Interviewer: The target is a phage repressor protein from Enterobacterales, possibly just one domain of it: MDLTNGGRGAIERMVQAYGFKTRQQLCDQLGVSKSTLATRYMRDSFPSDWVIQCALETGMSLRWIAFGAGPQQDVGDIDVSTLPKSKLINGRLQDDGFYLFDKSFLPEQLQNPIVIVEQDAEHICERQFEDVRDGKWVVDIDGEISVRELARLPVNRIRVEGGKIPFECSLTDINIIAKVLINCIK

The starting design is a 65-residue minibinder: RTYTLREAEIKAAIAKHFGVSPENIEIEPISTDDARPVEFFRLIITRPGRPPDHIFFSLPRERRR

Predicted structure:
């Protein structure tokens, strides 16, 4: 995603999203003064509050308004992804419904995602992967599922952290369930 | 986290969109380890007799210049 950290871009896309021709028309719509809008425009300050309001009022893509990325309008209803979630309790996964994600939140090109919910964290994971590389993974160790940091070692071995005591094993000694893409801290 | 003066206006717009009272809308910032220069949020919508709906979204990180 190519992010312009610019409030200018966001303001211009909001003018376009409402179908206006001038920034003055946007001021009237948002209920803000011309000087307030001009200051944010000149400072290139991102107007989070205006962007949220615009997305809701116009039905245009939040991702497009905020980032200039993707199509200007989502297809059909609000273009949110529904991801299954499972609670991870005492080494076991229990299906627990779904979370909804705007396209602005998720990495691109997810194939088989799942959210793993722990006491202090929510992990957005991908179950479709080819290689196990350094990073955080959902693993099954002798029937106990956990989220672990893995590091590759020579001769197809791995270092496994995230429990009380780190250990090393062959990559084939454990079952790799999913790659963790984003950790959300509670 | 304290929102700006416009928090009430944002909640009212979201509430109108979803057909709920503004008191049933909460926007919660989320800390993540994602490297993108964005701020992450969770929209929580509470309706009687059902679990809350959670909608995750992000916005560009505010620049300080």
């Amino acid at each position: 995603m190519d992010l312009t950290n610019g409030g200018r871009g966001a303001i211009e896309r909001m003018v376009q999203a409402y179908g206006f021709k001038t920034r003055q028309q946007l001021c009237d719509q948002l209920g803000v003064s011309k000087s307030t809008l001009a200051t944010r425009y000149m400072r290139d300050s991102f107007p989070s509050d205006w962007v949220i309001q615009c997305a809701l009022e116009t039905g245009m893509s939040l991702r497009w308004i905020a980032f200039g990325a993707g199509p200007q309008q989502d297809v059909g209803d609000i273009d949110v992804s529904t991801l299954p979630k499972s609670k991870l309790i005492n080494g076991r996964l229990q299906d627990d419904g779904f979370y909804l994600f705007d396209k602005s939140f998720l990495p691109e090109q997810l194939q088989n995602p799942i959210v793993i919910v722990e006491q202090d964290a929510e992990h957005i994971c991908e179950r479709q992967f080819e290689d196990v590389r350094d990073g955080k993974w959902v693993v099954d160790i002798d029937g106990e599922i956990s989220v672990r940091e893995l590091a590759r070692l020579p001769v197809n071995r791995i270092r496994v952290e995230g429990g009380k005591i780190p250990f090393e094993c062959s990559l084939t000694d454990i079952n790799i369930i999913a790659k963790v893409l984003i950790n959300c801290i509670k | 986290r304290t929102y700006t003066l416009r928090e009430a206006e944002i909640k009212a717009a979201i509430a109108k969109h979803f057909g709920v009272s503004p008191e049933n809308i909460e926007i919660e910032p989320i800390s993540t380890d994602d490297a993108r220069p964005v701020e992450f949020f969770r929209l929580i919508i509470t309706r009687p007799g059902r679990p809350p709906d959670h909608i995750f979204f992000s916005l560009p990180r505010e620049r300080r210049r």

How does it sit?

Designer: Every structure and outcome here is computed, not measured. The binder's third strand pairs with the target's Leu100 and Asp102, while a binder loop pairs with Asn183 and Ile185. Its helix rests on the target's Asp49, Ile52 and Leu56. This design is our first reference.

Interviewer: What happens with Val38Arg, His54Gln and Phe57His in the binder?

Designer: That variant comes out far behind in the prediction, with no reliable placement. In the reference, Val38 touches the target's Phe67, His54 lies against Tyr99, and Phe57 covers Ile52 and Leu62. Polar replacements may suit these greasy surfaces poorly, but their effects can't be separated.

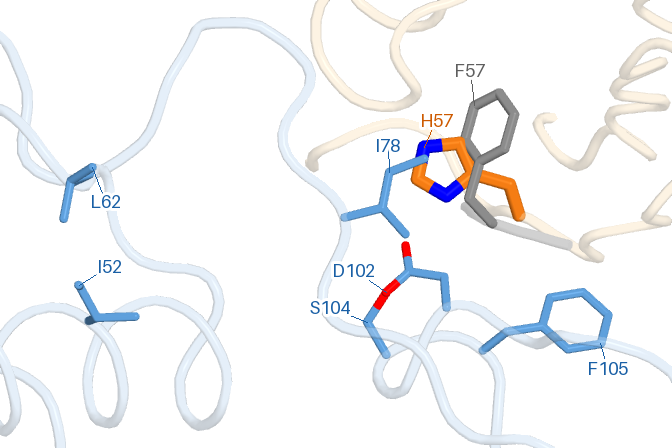
Phe57His near the target's Ile52 and Leu62, with the old side chain gray, the new one orange and target residues blue. Only one of the repeated predictions is pictured each time, with dashes for its possible hydrogen bonds; only those that persist from model to model count as bonds in the text.

Interviewer: And Asp33Glu, Pro37Lys and Phe57Leu?

Designer: The prediction puts it far behind, without a dependable pose. Loop residue Asp33 normally hydrogen-bonds to the target's Asn183, while Pro37 has no steady partner. A longer acid, a looser loop or the missing ring at 57 could each matter.

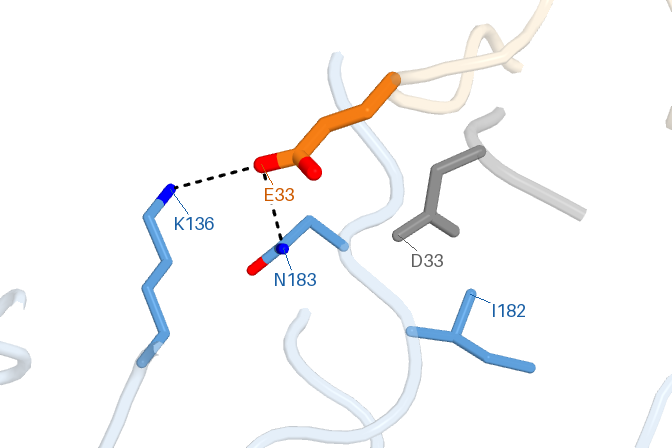
Asp33Glu beside the target's Ile182 and Asn183.

Interviewer: How about Ile10Met, Arg42Leu and Arg63His?

Designer: It comes out behind. Methionine keeps the helix's contacts, but the arginines' salt bridges to the target's Glu122 and Asp44 disappear, as does His54's backbone bond to Leu100. Losing those polar links is a plausible cost.

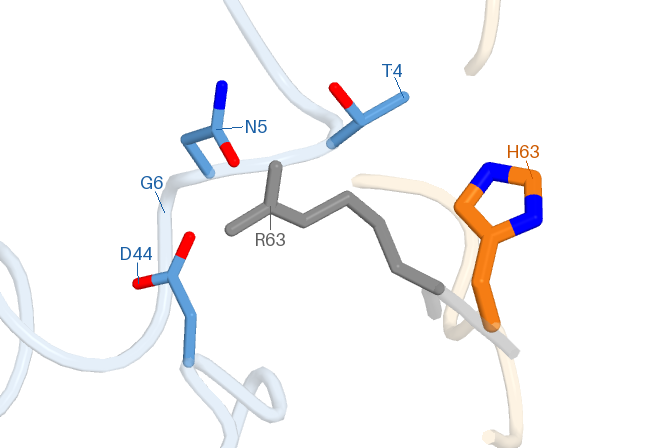
Arg63His near the target's Asp44.

Interviewer: What of Lys11Gln, Ile55Leu and Glu62Arg?

Designer: This comes out ahead in the prediction and becomes the reference. On the third strand, Ile55 touched the target's Leu100, and leucine reaches Phe101 too. Position 11 stays free, 62 only grazes the target, and Arg63 loses its salt bridge. Fuller hydrophobic packing may explain the gain, though three changes share it.

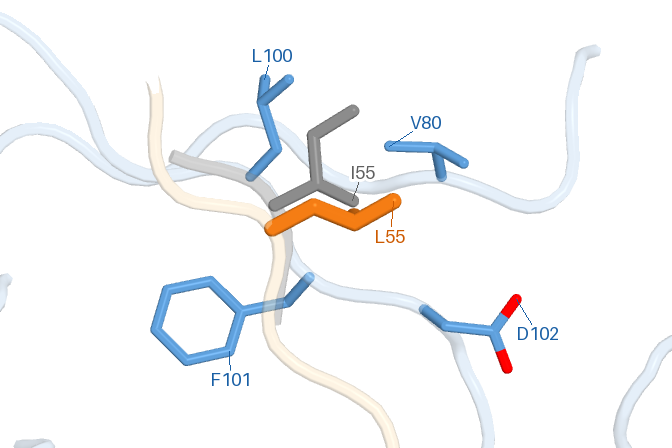
Ile55Leu beside the target's Leu100 and Phe101.

Interviewer: Suppose we add Arg6Ala and Phe56Pro?

Designer: The variant falls far behind, and the prediction can't settle on a pose. Arg6, in the helix, paired with the target's Asp49. Phe56 lay against Tyr99, Phe101 and Phe105 and bonded through its backbone to Leu100 and Asp102. Proline lacks both the aromatic ring and the backbone NH, so it probably disrupts strand pairing.

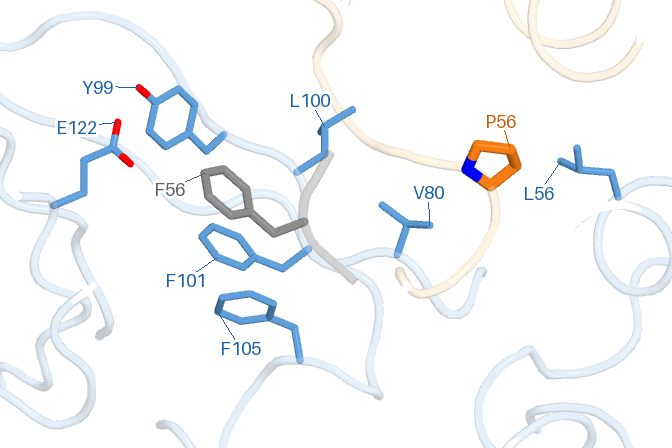
Phe56Pro laid onto the reference pose, near the target's Tyr99, Phe101 and Phe105.

Interviewer: And Asp34Asn, Phe41Tyr and Phe56Met?

Designer: Far behind in the prediction. Methionine keeps Phe56's partners and backbone bonds, while 34 and 41 still just brush the target's Ile182 and Phe105. The contacts don't explain this, although a flexible chain may fit among aromatic rings less snugly.

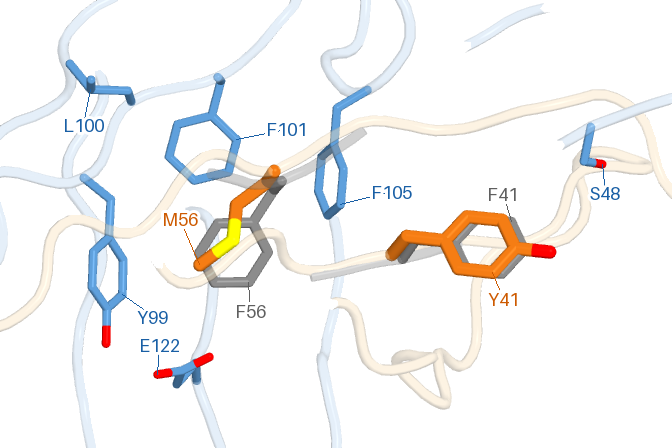
Phe56Met and Phe41Tyr with the target's Tyr99, Phe101 and Phe105.

Interviewer: What do Leu55Arg and Arg64Trp do?

Designer: They leave the design far behind, with no trustworthy pose. Arg64, in the tail, had no regular contact, whereas Leu55 sat on the target's Leu100 and Phe101. A charge on that oily patch is the likelier problem.

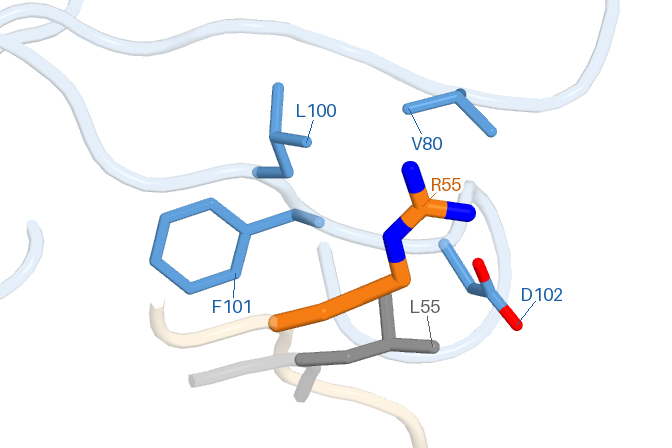
Leu55Arg near the target's Val80, Leu100 and Phe101.

Interviewer: What about Phe57His alone?

Designer: It comes out far behind in the prediction. Histidine leaves the target's Ile52 and Leu62 to hydrogen-bond with Asp102, and the binder shifts, losing helix contacts with Asp49 and Leu56. This change is isolated, and it suggests that a hydrogen bond cannot replace the nonpolar ring here.

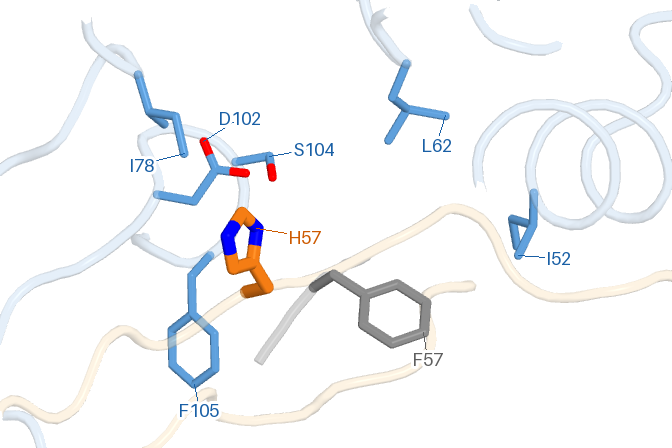
Phe57His with the target's Ile52, Leu62 and Asp102.

Interviewer: How do Phe56Gln and Pro60Glu fare?

Designer: The prediction leaves them far behind and finds no convincing placement. Phe56 met the target's aromatic cluster, and loop residue Pro60 met Phe46, Ala66 and Phe67. Both changes put polar groups where hydrophobic packing was, so either could be responsible.

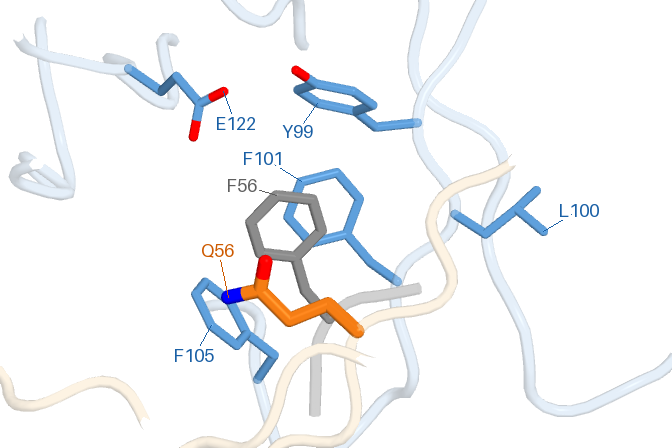
Phe56Gln laid onto the reference pose, near the target's Tyr99, Phe101 and Phe105.

Interviewer: And Leu55Met, Arg61Ala and Arg64Tyr?

Designer: That variant comes out behind. Methionine keeps the target's Leu100 but trades Phe101 for Asp102, a poorer match for a nonpolar chain. Position 61 still skims Phe46, Tyr64 gains Ser45, and the binder's Arg6 loses its salt bridge. Contact with Phe101 again looks useful.

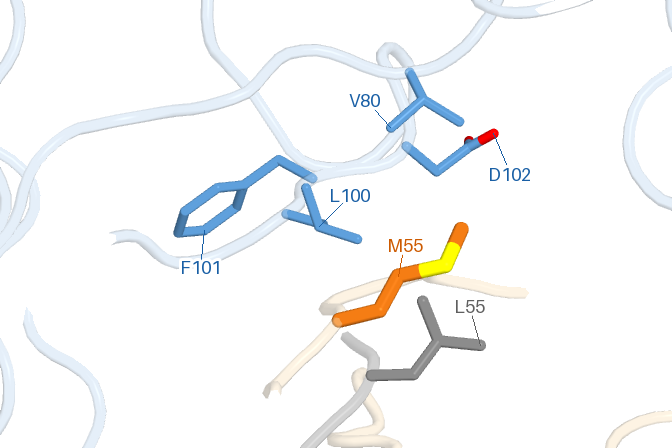
Leu55Met beside the target's Leu100, Phe101 and Asp102.

Interviewer: What follows from Ile27Phe, Arg42Ala and Arg64Glu?

Designer: They finish far behind in the prediction, with the pose uncertain. Only Arg42, on the second strand, had a steady partner, the target's Glu122. Removing that salt bridge may hurt, but so might a bulkier residue in the binder's first strand or the reversed charge in its tail.

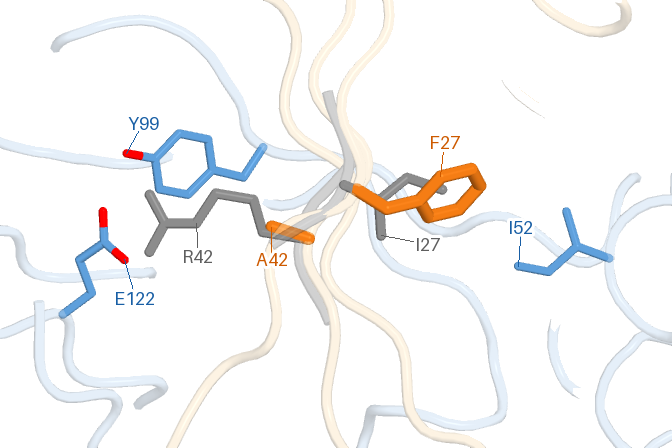
Arg42Ala and Ile27Phe laid onto the reference pose, with the target's Ile52, Tyr99 and Glu122.

Interviewer: How about Ala8Leu and Lys16Arg?

Designer: The pair comes out ahead and becomes the reference. Neither helix position has a steady contact before or after, yet the binder moves. Its Arg6 salt bridge and its packing from Ile10 to Asp49 and Ile14 to Leu56 go. Instead, Ala13 meets the target's Val75, and Ile14 and His17 meet Ile78. That hydrophobic seat may suit the helix better, though why it moves is unclear.

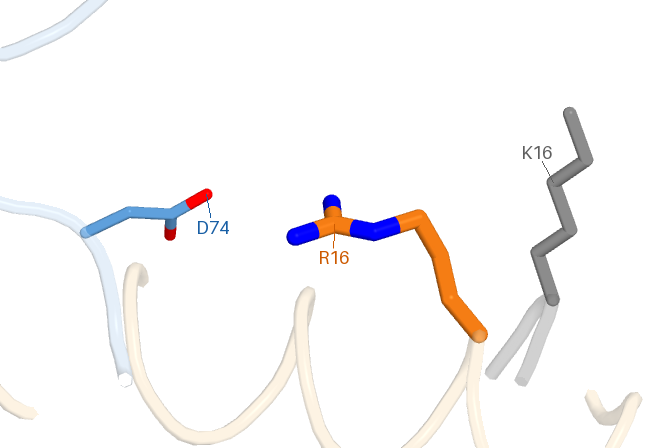
Lys16Arg near the target's Asp74, with the earlier binder laid onto the variant's pose.

Interviewer: And Ser31Asn, Phe40Tyr and Phe56Gln?

Designer: These land far behind in the prediction, lacking a credible pose. Ser31's backbone paired with the target's Ile185, and Phe40 touched Phe105. Phe56 had also reached Glu122 and Cys184 in this reference. Making the contacts around Phe105 more polar probably hurts, though no change is isolated.

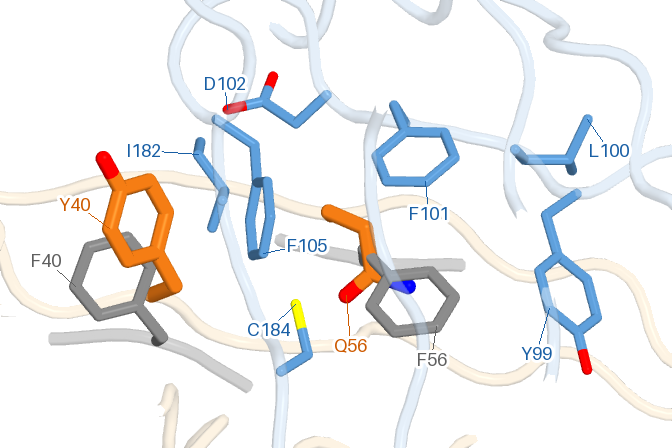
Phe56Gln and Phe40Tyr laid onto the reference pose, near the target's Phe101, Phe105 and Cys184.

Interviewer: What does Phe18Tyr do?

Designer: It puts the design behind. Phe18, in the helix, rested on the target's Leu100, but tyrosine loses that contact and the pose moves. The added hydroxyl seems ill suited to this nonpolar spot.

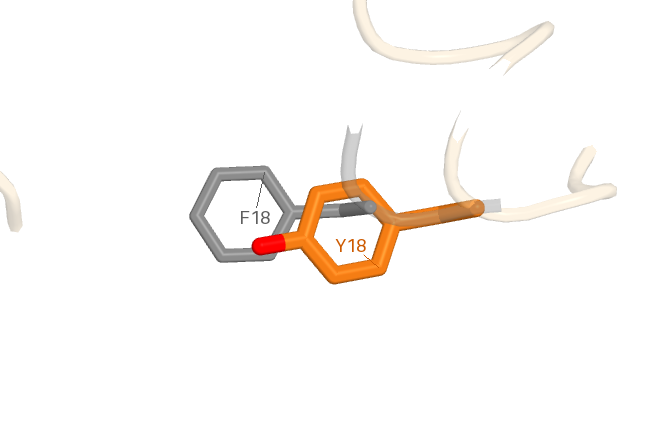
Phe18Tyr, with the earlier binder laid onto the variant's pose and no target residue close enough to draw.

Interviewer: And Val38Arg by itself?

Designer: It comes out ahead in the prediction and becomes the reference. In this pose Val38, on the second strand, has no steady partner, and arginine merely brushes the target's Ser104. The binder's Ser58 even loses two hydrogen bonds, so contacts don't account for the gain. Arginine may simply suit an exposed position, whereas its earlier appearance involved another pose and Phe57His.

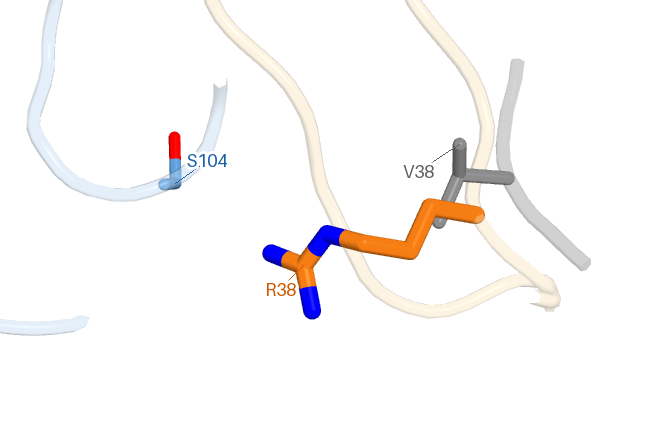
Val38Arg near the target's Ser104.

Interviewer: What about Arg6Lys and Ile14Leu?

Designer: The prediction places them far behind. Arg6 grazed the target's Asp74 and Ile14 sat on Ile78, and neither replacement holds a contact. The binder shifts, pulling Ala13 off Val75 and Phe18 off Leu100. Isoleucine's shape may be what seats the helix, though the lysine could contribute.

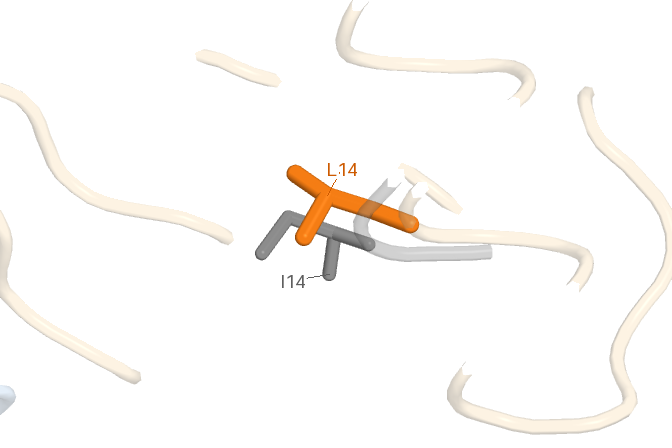
Ile14Leu, with the earlier binder laid onto the variant's pose and no target residue close enough to draw.

Interviewer: Which design is best overall?

Designer: The one carrying Ala8Leu, Lys11Gln, Lys16Arg, Val38Arg, Ile55Leu and Glu62Arg: RTYTLRELEIQAAIARHFGVSPENIEIEPISTDDARPREFFRLIITRPGRPPDHLFFSLPRRRRR

It comes out far ahead of the start, with a confidently predicted interface. In this model, Leu8 touches the target's Leu56, Arg16 hydrogen-bonds to Thr58's backbone, and Arg62 forms a salt bridge with Asp74.

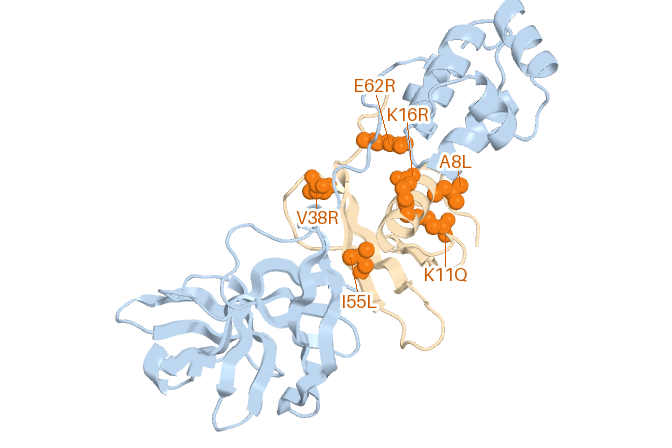
The final complex, with the target pale blue, the binder pale orange and side chains that differ from the start as orange spheres.

Interviewer: So what does this target want from a binder?

Designer: The predictions favor backbone pairing at two places, binder residues 54 and 56 with the target's Leu100 and Asp102, and 31 and 33 with Ile185 and Asn183. They favor leucine at 55 against Val80, Leu100 and Phe101, phenylalanine at 56 in the aromatic cluster, and phenylalanine at 57, finally beside Val75. The helix does best with Ile14 on Ile78 and Phe18 on Leu100, and the leading designs all keep Arg42 paired with Glu122. They argue against proline in the pairing strand, polar or charged groups at 55 to 57, and a hydroxyl at 18. Since many changes came in groups, the evidence is clearest for keeping Phe57 and Phe18 and, in the final pose, for arginine at 38.